# Refining a helical minibinder against a MarR family regulator

Target, a DNA-binding MarR family transcriptional regulator from Pseudoteredinibacter: MSKGFAQNYLGFLLAKASHITSNEFHLRLKQYQIPISSWRILASCWDDKRTVGELVEMVLLNQPTVSKSLDRLANDQLIERRKDDDNRRLVYVALTEKGRKLMEELIPLANTHEQQTFAHLSDAEKQQLTELLQKTISRV

Starting binder, 73 residues: MTKEEFEEYDKEFKELHRHIKKKRDELREAVKKDPGNSYYQDMLDFVEQELGDFLKLQLSFLRFSRRELAKQQ

Co-folded model of the target and the binder:
Amino acid sequence: MSKGFAQNYLGFLLAKASHITSNEFHLRLKQYQIPISSWRILASCWDDKRTVGELVEMVLLNQPTVSKSLDRLANDQLIERRKDDDNRRLVYVALTEKGRKLMEELIPLANTHEQQTFAHLSDAEKQQLTELLQKTISRV
Amino acid sequence: MTKEEFEEYDKEFKELHRHIKKKRDELREAVKKDPGNSYYQDMLDFVEQELGDFLKLQLSFLRFSRRELAKQQ
């Protein structure tokens, strides 16, 4: 198999897998009125606050789309923006208490969806897939 | 790459393209019916970017395949 073909086929498989799993999970999020972009931002802020630049890289969306989603999330009081104490040019995004409470409802749904999506893989296969994906991501 | 392999992969690319485009078209209709609903607009923006990213992959595949098939003739 030539080098260029292998890259394009893996990219297709990744795009297809991402589309299928996101579409199925999106249907579950619809009753909460949370679009996929907002879910990705909220999930990215679960463990720690994030700069806007970090969010743009993490959610794989262009900056105007991220900015619109951040404005909506702030208006819904799910996130807040804070300036860094040491560097006032940095703006951090963090979950509010309301945002945390919502994520406490959504995270179990996401975990259940992931288990269902990958139920046909053994635990060893899931671990190997995770490691290969992490290796692929860290190269970037 | 054989011609048969190309045709099978090309079919899979076309099917996924059609599926994503259908979702984009449904969201465009939803935005028209409810233009003040930021949920539908946010979803449309996401799917428009997803479609654009996928088209880049499809074009890369077609360019590669065209060169490979030309070598066999």

The binder's two helices lay across an extended site. On the target, one end offered aromatic surface at Phe5, Tyr9 and Phe12, the middle presented His19 and Asn23, and the other end included the Gln33–Pro35 and Leu60–Asn62 loops and the basic Lys68 and Arg72. All structures and outcomes here were computed, not measured. Changes always refer to binder residues.

## 1. Tyr39→Asn + Leu57→Met

In the second helix, Tyr39 rested on the target's Gln33–Pro35 loop and Leu57 on target Gly11. The pair was expected to weaken binding greatly, and no reliable complex emerged. Asparagine may be too small to cover the loop as a ring does.

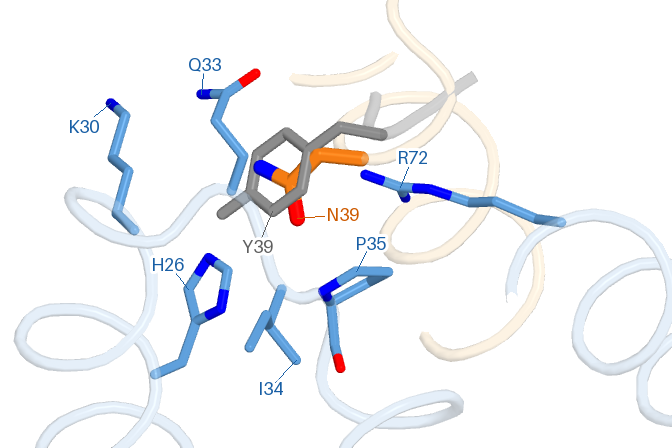
Tyr39→Asn laid onto the earlier pose near target Gln33–Pro35, with the old side chain gray, the new one orange and target residues blue. These views use one predicted model apiece and draw its polar contacts as dashes; the text follows the consensus of the predictions, so the two can differ.

## 2. Glu12→Asp + Leu16→Arg + Lys23→Gln + Phe61→Leu

Glu12 touched target Phe12, and Leu16 target Phe12, Lys16 and His19. Lys23 hydrogen-bonded to target Asn23, while Phe61 met target Phe5. Compared with the starting design, this variant was predicted to reduce affinity sharply. Its placement was uncertain, but arginine beside target Lys16 could bring charge repulsion.

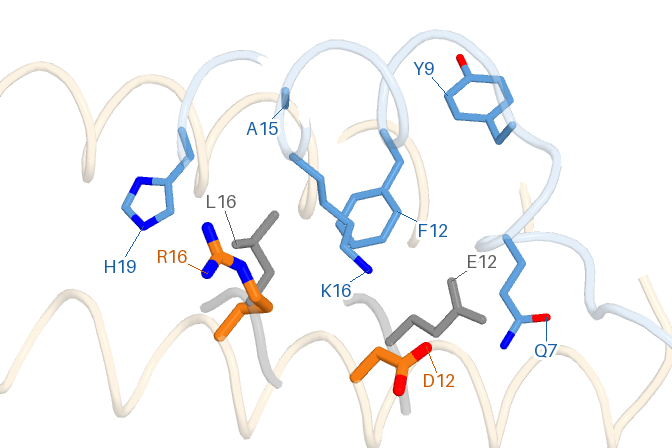
Leu16→Arg and Glu12→Asp near target Phe12, Lys16 and His19.

## 3. Glu12→Phe + His19→Ser + Tyr39→Met + Gln49→Leu

Glu12 and Tyr39 contacted target Phe12 and Gln33–Pro35, respectively. Binder His19 hydrogen-bonded to target His19, and Gln49 to the backbone of target Leu60 and Asn62. The set was a large predicted loss, without a dependable pose. One possible cause is that leucine's side chain cannot form hydrogen bonds.

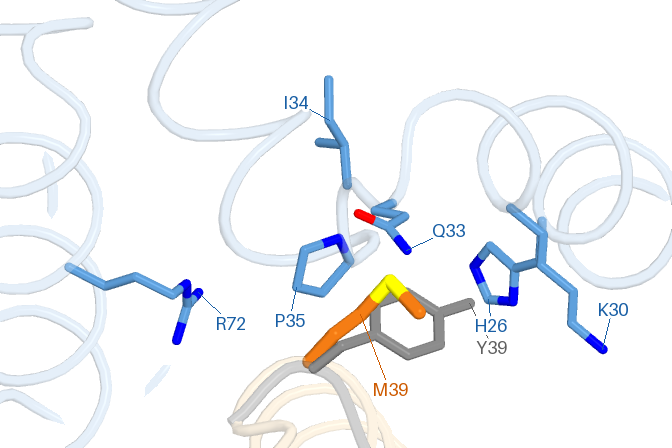
Tyr39→Met beside target Gln33–Pro35.

## 4. Leu16→Met + Lys23→Trp + Phe61→Val + Phe64→Tyr

Leu16 and Lys23 faced the target stretch from Phe12 to Asn23, while Phe61 and Phe64 both lay against target Phe5. Modelled binding weakened relative to the start. With the pose unsettled, lost aromatic packing at position 61 was only one candidate cause.

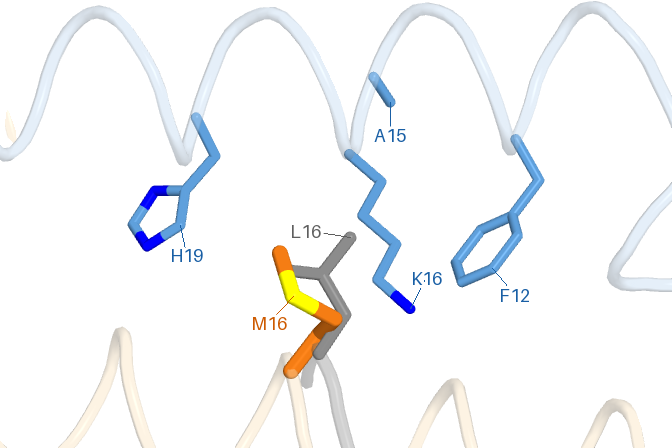
Leu16→Met near target Phe12, Ala15, Lys16 and His19.

## 5. Ile20→Gly + Phe54→Trp + Leu57→Tyr

Ile20, Phe54 and Leu57 touched target His19, Phe12 and Gly11, respectively. These changes were expected to weaken binding severely, and gave no trustworthy pose. Glycine may have loosened the first helix, or the larger rings may have crowded the interface.

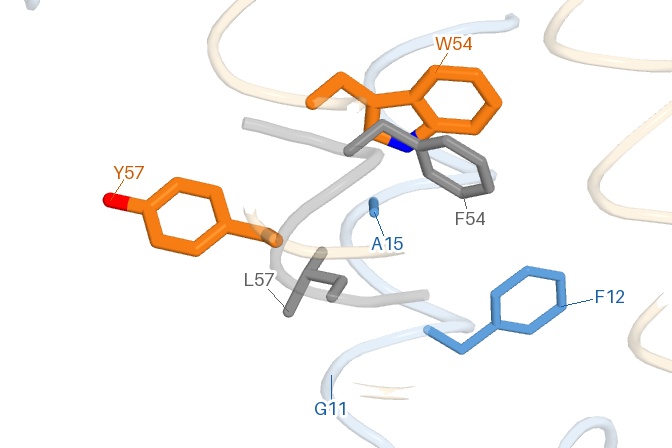
Leu57→Tyr and Phe54→Trp near target Gly11, Phe12 and Ala15.

## 6. Lys23→Glu + Glu50→Leu

Lys23 hydrogen-bonded to target Asn23, and Glu50 to target His19. Against the starting design, the pair was predicted to lower affinity. The complex was poorly defined, though leucine would leave the histidine without its acidic partner.

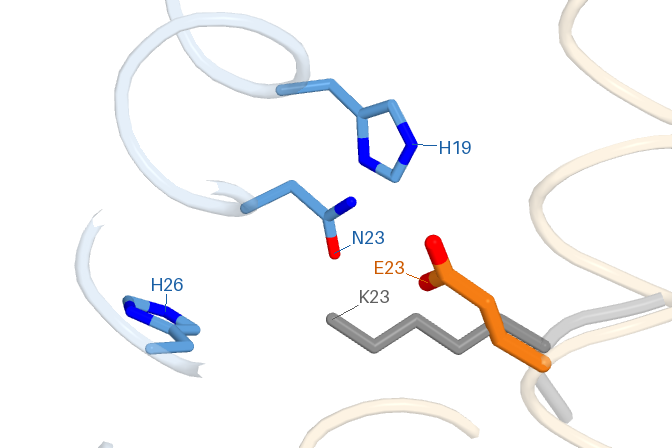
Lys23→Glu near target His19, Asn23 and His26.

## 7. Tyr9→Met + Glu12→Asp + Phe64→Tyr

Binder Tyr9 lay against target Phe5 and Tyr9, Glu12 against target Phe12, and Phe64 against target Gly4 and Phe5. The combination was a predicted gain and became the best design so far.

Met9 and Asp12 kept their predecessors' contacts and both reached target Ala6. Binder Glu5 now met target Phe5, while Tyr64 had no persistent partner. Flexible methionine and shorter aspartate may have let the first helix settle closer, although neither was tested alone.

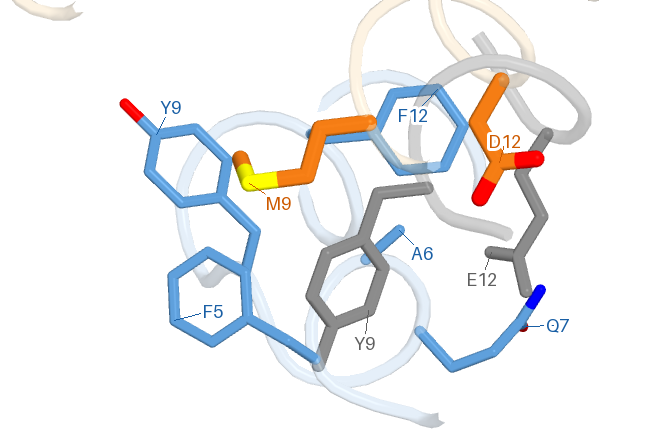
Tyr9→Met and Glu12→Asp near target Phe5, Ala6, Tyr9 and Phe12.

## 8. Leu16→Met + Asp42→His + Phe46→Pro + Glu50→Asp

Leu16 touched target Phe12, Ala15, Lys16 and His19, and Glu50 bonded to that histidine. Asp42 formed a salt bridge with target Arg72, and Phe46 lay against target Ile36, Arg40 and Leu61. Computed binding weakened relative to the best design so far.

Met16 lost target Phe12 and Ala15, Asp50 lost target His19, and His42 touched the arginine without a salt bridge. Pro46 lost target Arg40 and probably strained its own helix.

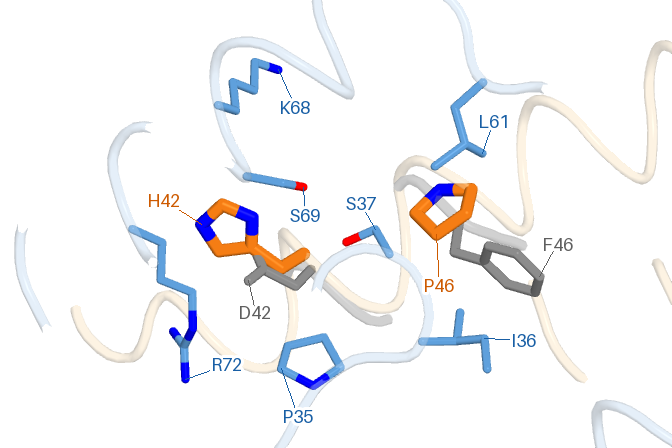
Asp42→His and Phe46→Pro near target Pro35, Ile36, Leu61 and Arg72.

## 9. Glu5→Phe + Ser38→Gln + Asp42→Gly

Glu5 touched target Phe5, Ser38 grazed target Arg72, and Asp42 paired with that arginine. The changes were expected to leave binding about the same and were not kept. The new phenylalanine still met target Phe5, and Gly42 made only faint contacts. Gln38 hydrogen-bonded to target Arg72 and binder Asp45 took over the salt bridge, perhaps compensating.

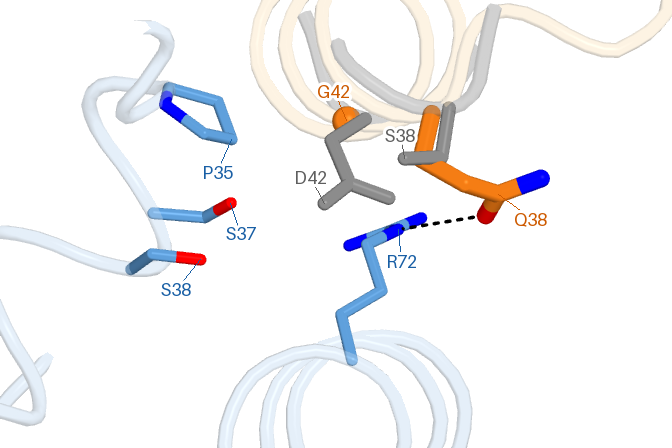
Asp42→Gly and Ser38→Gln near target Pro35, Ser37 and Arg72.

## 10. Glu5→Gln + Leu16→Ile + Asp42→Arg + Gln49→Lys

Glu5 met target Phe5, Leu16 target Phe12 and its neighbors, Asp42 target Arg72, and Gln49 the target's Leu60–Asn62 loop. Compared with variant 7, predicted affinity fell steeply, and no credible pose remained. Added positive charge near target Lys68 and Arg72 was a plausible cause.

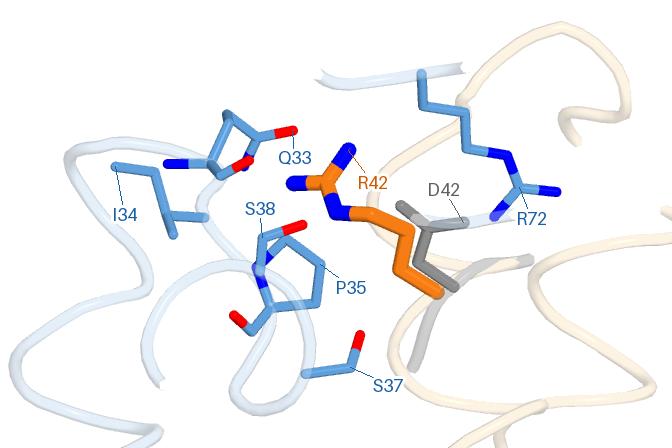
Asp42→Arg laid onto the earlier pose near target Pro35 and Arg72.

## 11. Phe13→Leu + Lys23→Phe

In the first helix, Phe13 nestled against target Tyr9 and Phe12, and Lys23 bonded to target Asn23. The pair was a large predicted loss, with no firm placement. Leucine, though hydrophobic, may not replace a flat ring among aromatic neighbors.

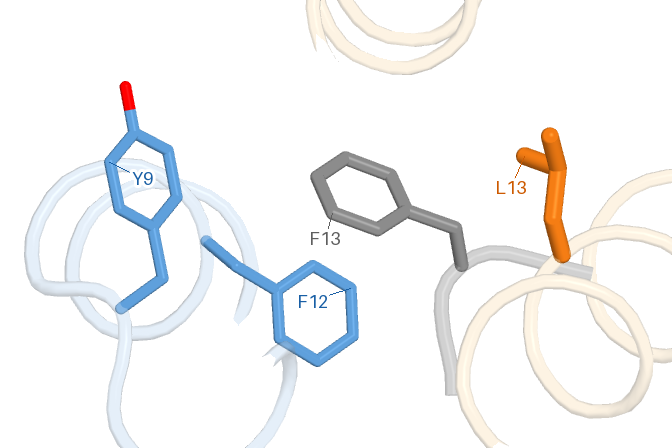
Phe13→Leu beside target Tyr9 and Phe12.

## 12. Asp12→Ser + Phe13→Glu

Asp12 touched target Ala6 and Phe12, next to Phe13 on the aromatic patch. Modelled binding was much weaker than for the best design so far. The pose was unreliable, but burying glutamate against those rings would probably be costly.

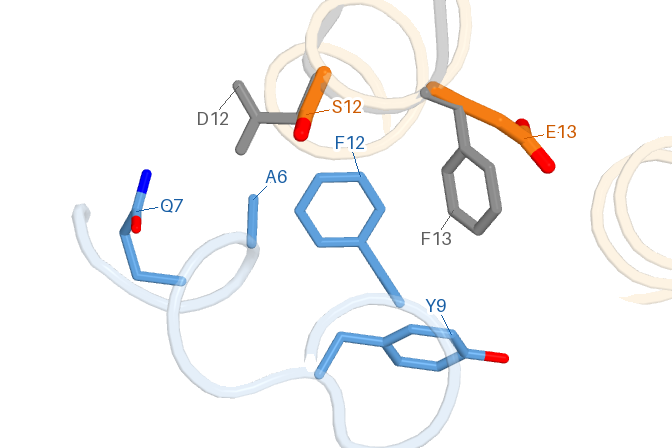
Asp12→Ser and Phe13→Glu laid onto the earlier pose near target Tyr9 and Phe12.

## 13. Glu5→Asp + Asp12→Ser + Phe13→Gln + Lys23→Tyr

Glu5, Asp12 and Phe13 covered the target's aromatic end, while Lys23 reached target Asn23. The set was expected to weaken binding greatly and produced no convincing complex. Neutral glutamine fared poorly too, suggesting that position 13 needed more than an absence of charge.

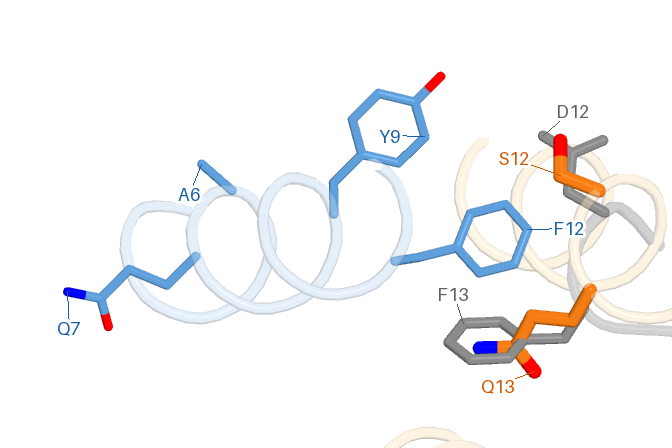
Asp12→Ser and Phe13→Gln near target Ala6, Tyr9 and Phe12.

## 14. Tyr39→Thr + Gln49→Ile

Tyr39 hydrogen-bonded to target His26 and spread over target Lys30 and Gln33–Pro35. Gln49 bonded to the backbone of target Leu60 and Asn62. Against variant 7, the pair was predicted to reduce affinity sharply, leaving the pose undefined. These short, branched side chains probably could not reproduce either interaction.

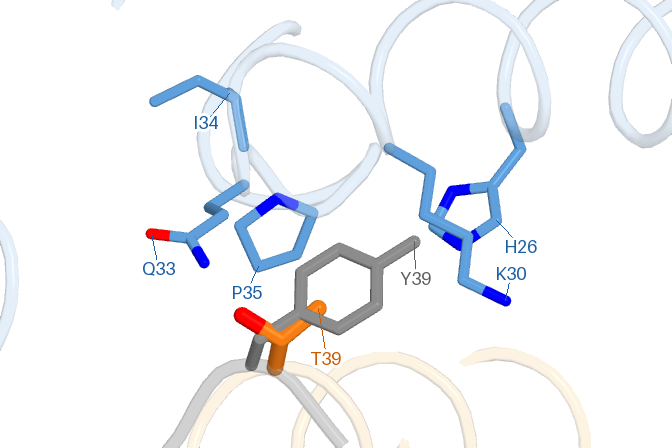
Tyr39→Thr near target His26, Lys30 and Pro35.

## 15. Phe13→His + Leu16→Glu + Asp42→Glu

Phe13 and Leu16 shared target Phe12, and Asp42 paired with target Arg72. This variant was a large predicted loss and lacked a dependable pose. Position 42 kept its charge, so the polar replacements in the hydrophobic cluster were likelier causes.

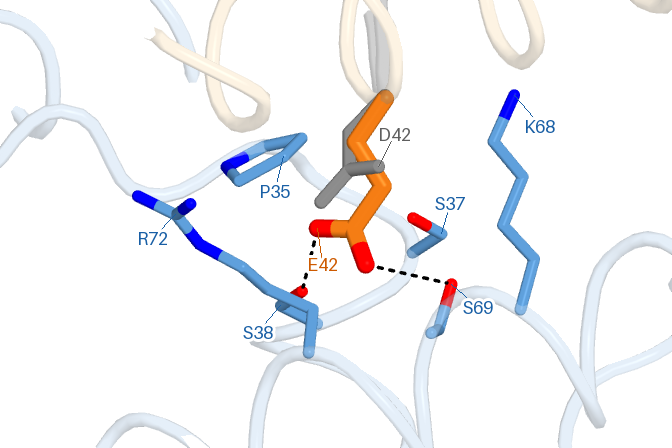
Asp42→Glu near target Pro35, Lys68 and Arg72.

## 16. Glu8→Ala + Leu16→Met + Ser38→Arg + Phe54→Met

Glu8 and Ser38 only brushed target Ser2 and Arg72, respectively, while Leu16 and Phe54 both touched target Ala15. Computed binding weakened relative to the best design so far.

Ala8 had no lasting contact, and Arg38 gained a salt bridge to target Asp76. However, both methionines missed target Ala15, binder Glu5 left target Phe5, and Gln49 lost its bond to target Leu60. These losses apparently outweighed the new bridge.

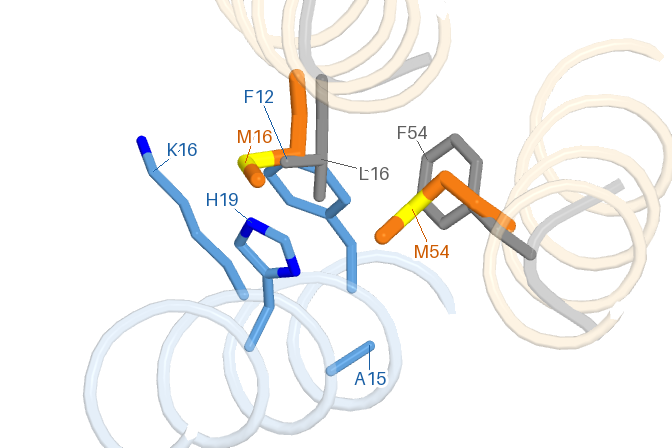
Leu16→Met and Phe54→Met near target Phe12 and Ala15.

## 17. Asp42→Gly + Leu55→Ile

Asp42 touched target Pro35 and paired with target Arg72, whereas Leu55 had no regular target partner. The changes were expected to strengthen binding and were carried forward.

Gly42 lightly touched target Pro35, Ser37 and Arg72, and binder Asp45 again took over the salt bridge. Ile55 stayed off the interface. Because Gly42 also appeared in the roughly neutral variant 9, the contacts did not fully explain the gain.

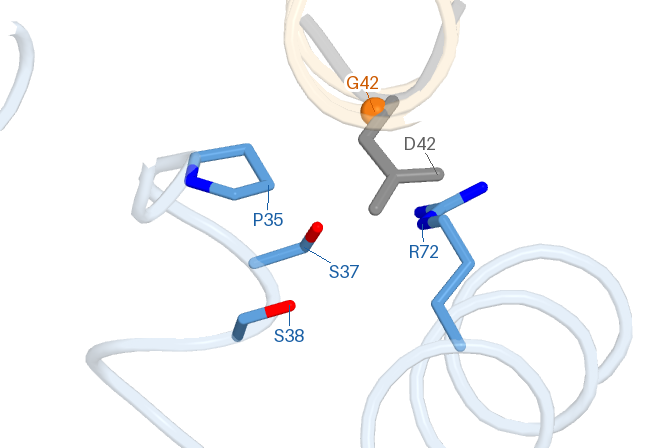
Asp42→Gly near target Pro35, Ser37 and Arg72.

## 18. His19→Ser + Lys23→Ser + Gln41→Asn + Met43→Gly

Binder His19 lay against target His19, Lys23 bonded to target Asn23, Gln41 grazed target Arg72, and Met43 rested on target His26, Pro35 and Ile36. Compared with variant 17, the set was predicted to enhance affinity greatly and was kept.

Ser19 hydrogen-bonded to target His19, while Ser23, Asn41 and Gly43 made only light contacts. Binder Asn37 gained a hydrogen bond to target Gln33, and Tyr39 one to the backbone of target His26. Smaller side chains may have allowed a closer fit, but no single change could be credited.

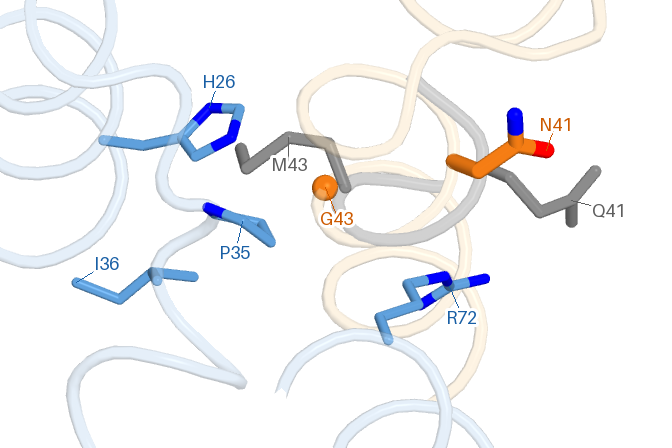
Met43→Gly and Gln41→Asn near target His26, Pro35, Ile36 and Arg72.

## The final design and what the target favors

Variant 18 was the overall best, with a confidently modelled interface and much stronger predicted binding than the start. It combined the changes from variants 7, 17 and 18.

Final sequence: MTKEEFEEMDKDFKELHRSIKKSRDELREAVKKDPGNSYYNGGLDFVEQELGDFIKLQLSFLRYSRRELAKQQ

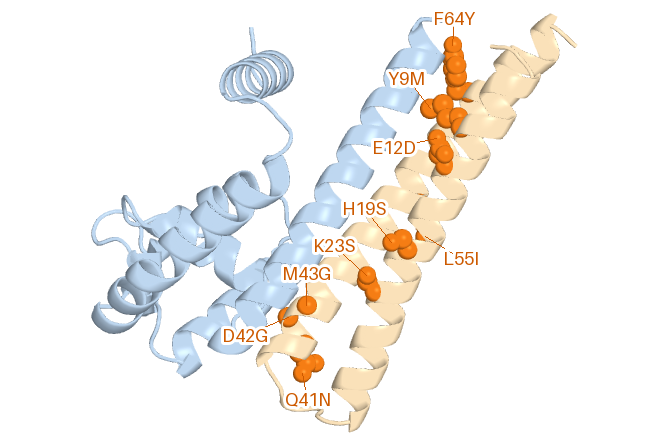
The final complex, with the target pale blue, the binder pale orange and side chains differing from the start as orange spheres.

The predictions favored hydrophobic cover for the target's Phe5–Ala15 stretch, supplied by binder Met9, Phe13, Leu16 and Phe54. Farther along, they favored aromatic Tyr39 across target His26 and Gln33–Pro35, and Phe46 against target Ile36 and Leu61. Polar contacts came from the Gln49 amide at the target's Leu60–Asn62 backbone, Ser19 and Glu50 at target His19, and acidic Asp45 at target Lys68 and Arg72.

Small side chains at binder positions 19, 23, 42 and 43 were favored in combination, and the original bonds from Lys23 and Asp42 were dispensable. The predictions argued against polar residues in the hydrophobic cluster, positive charge facing the target's basic residues, and proline at position 46. Every variant replacing Phe13, Leu16, Tyr39 or Gln49 fared worse, though always with accompanying changes, so keeping these four was the best-supported choice.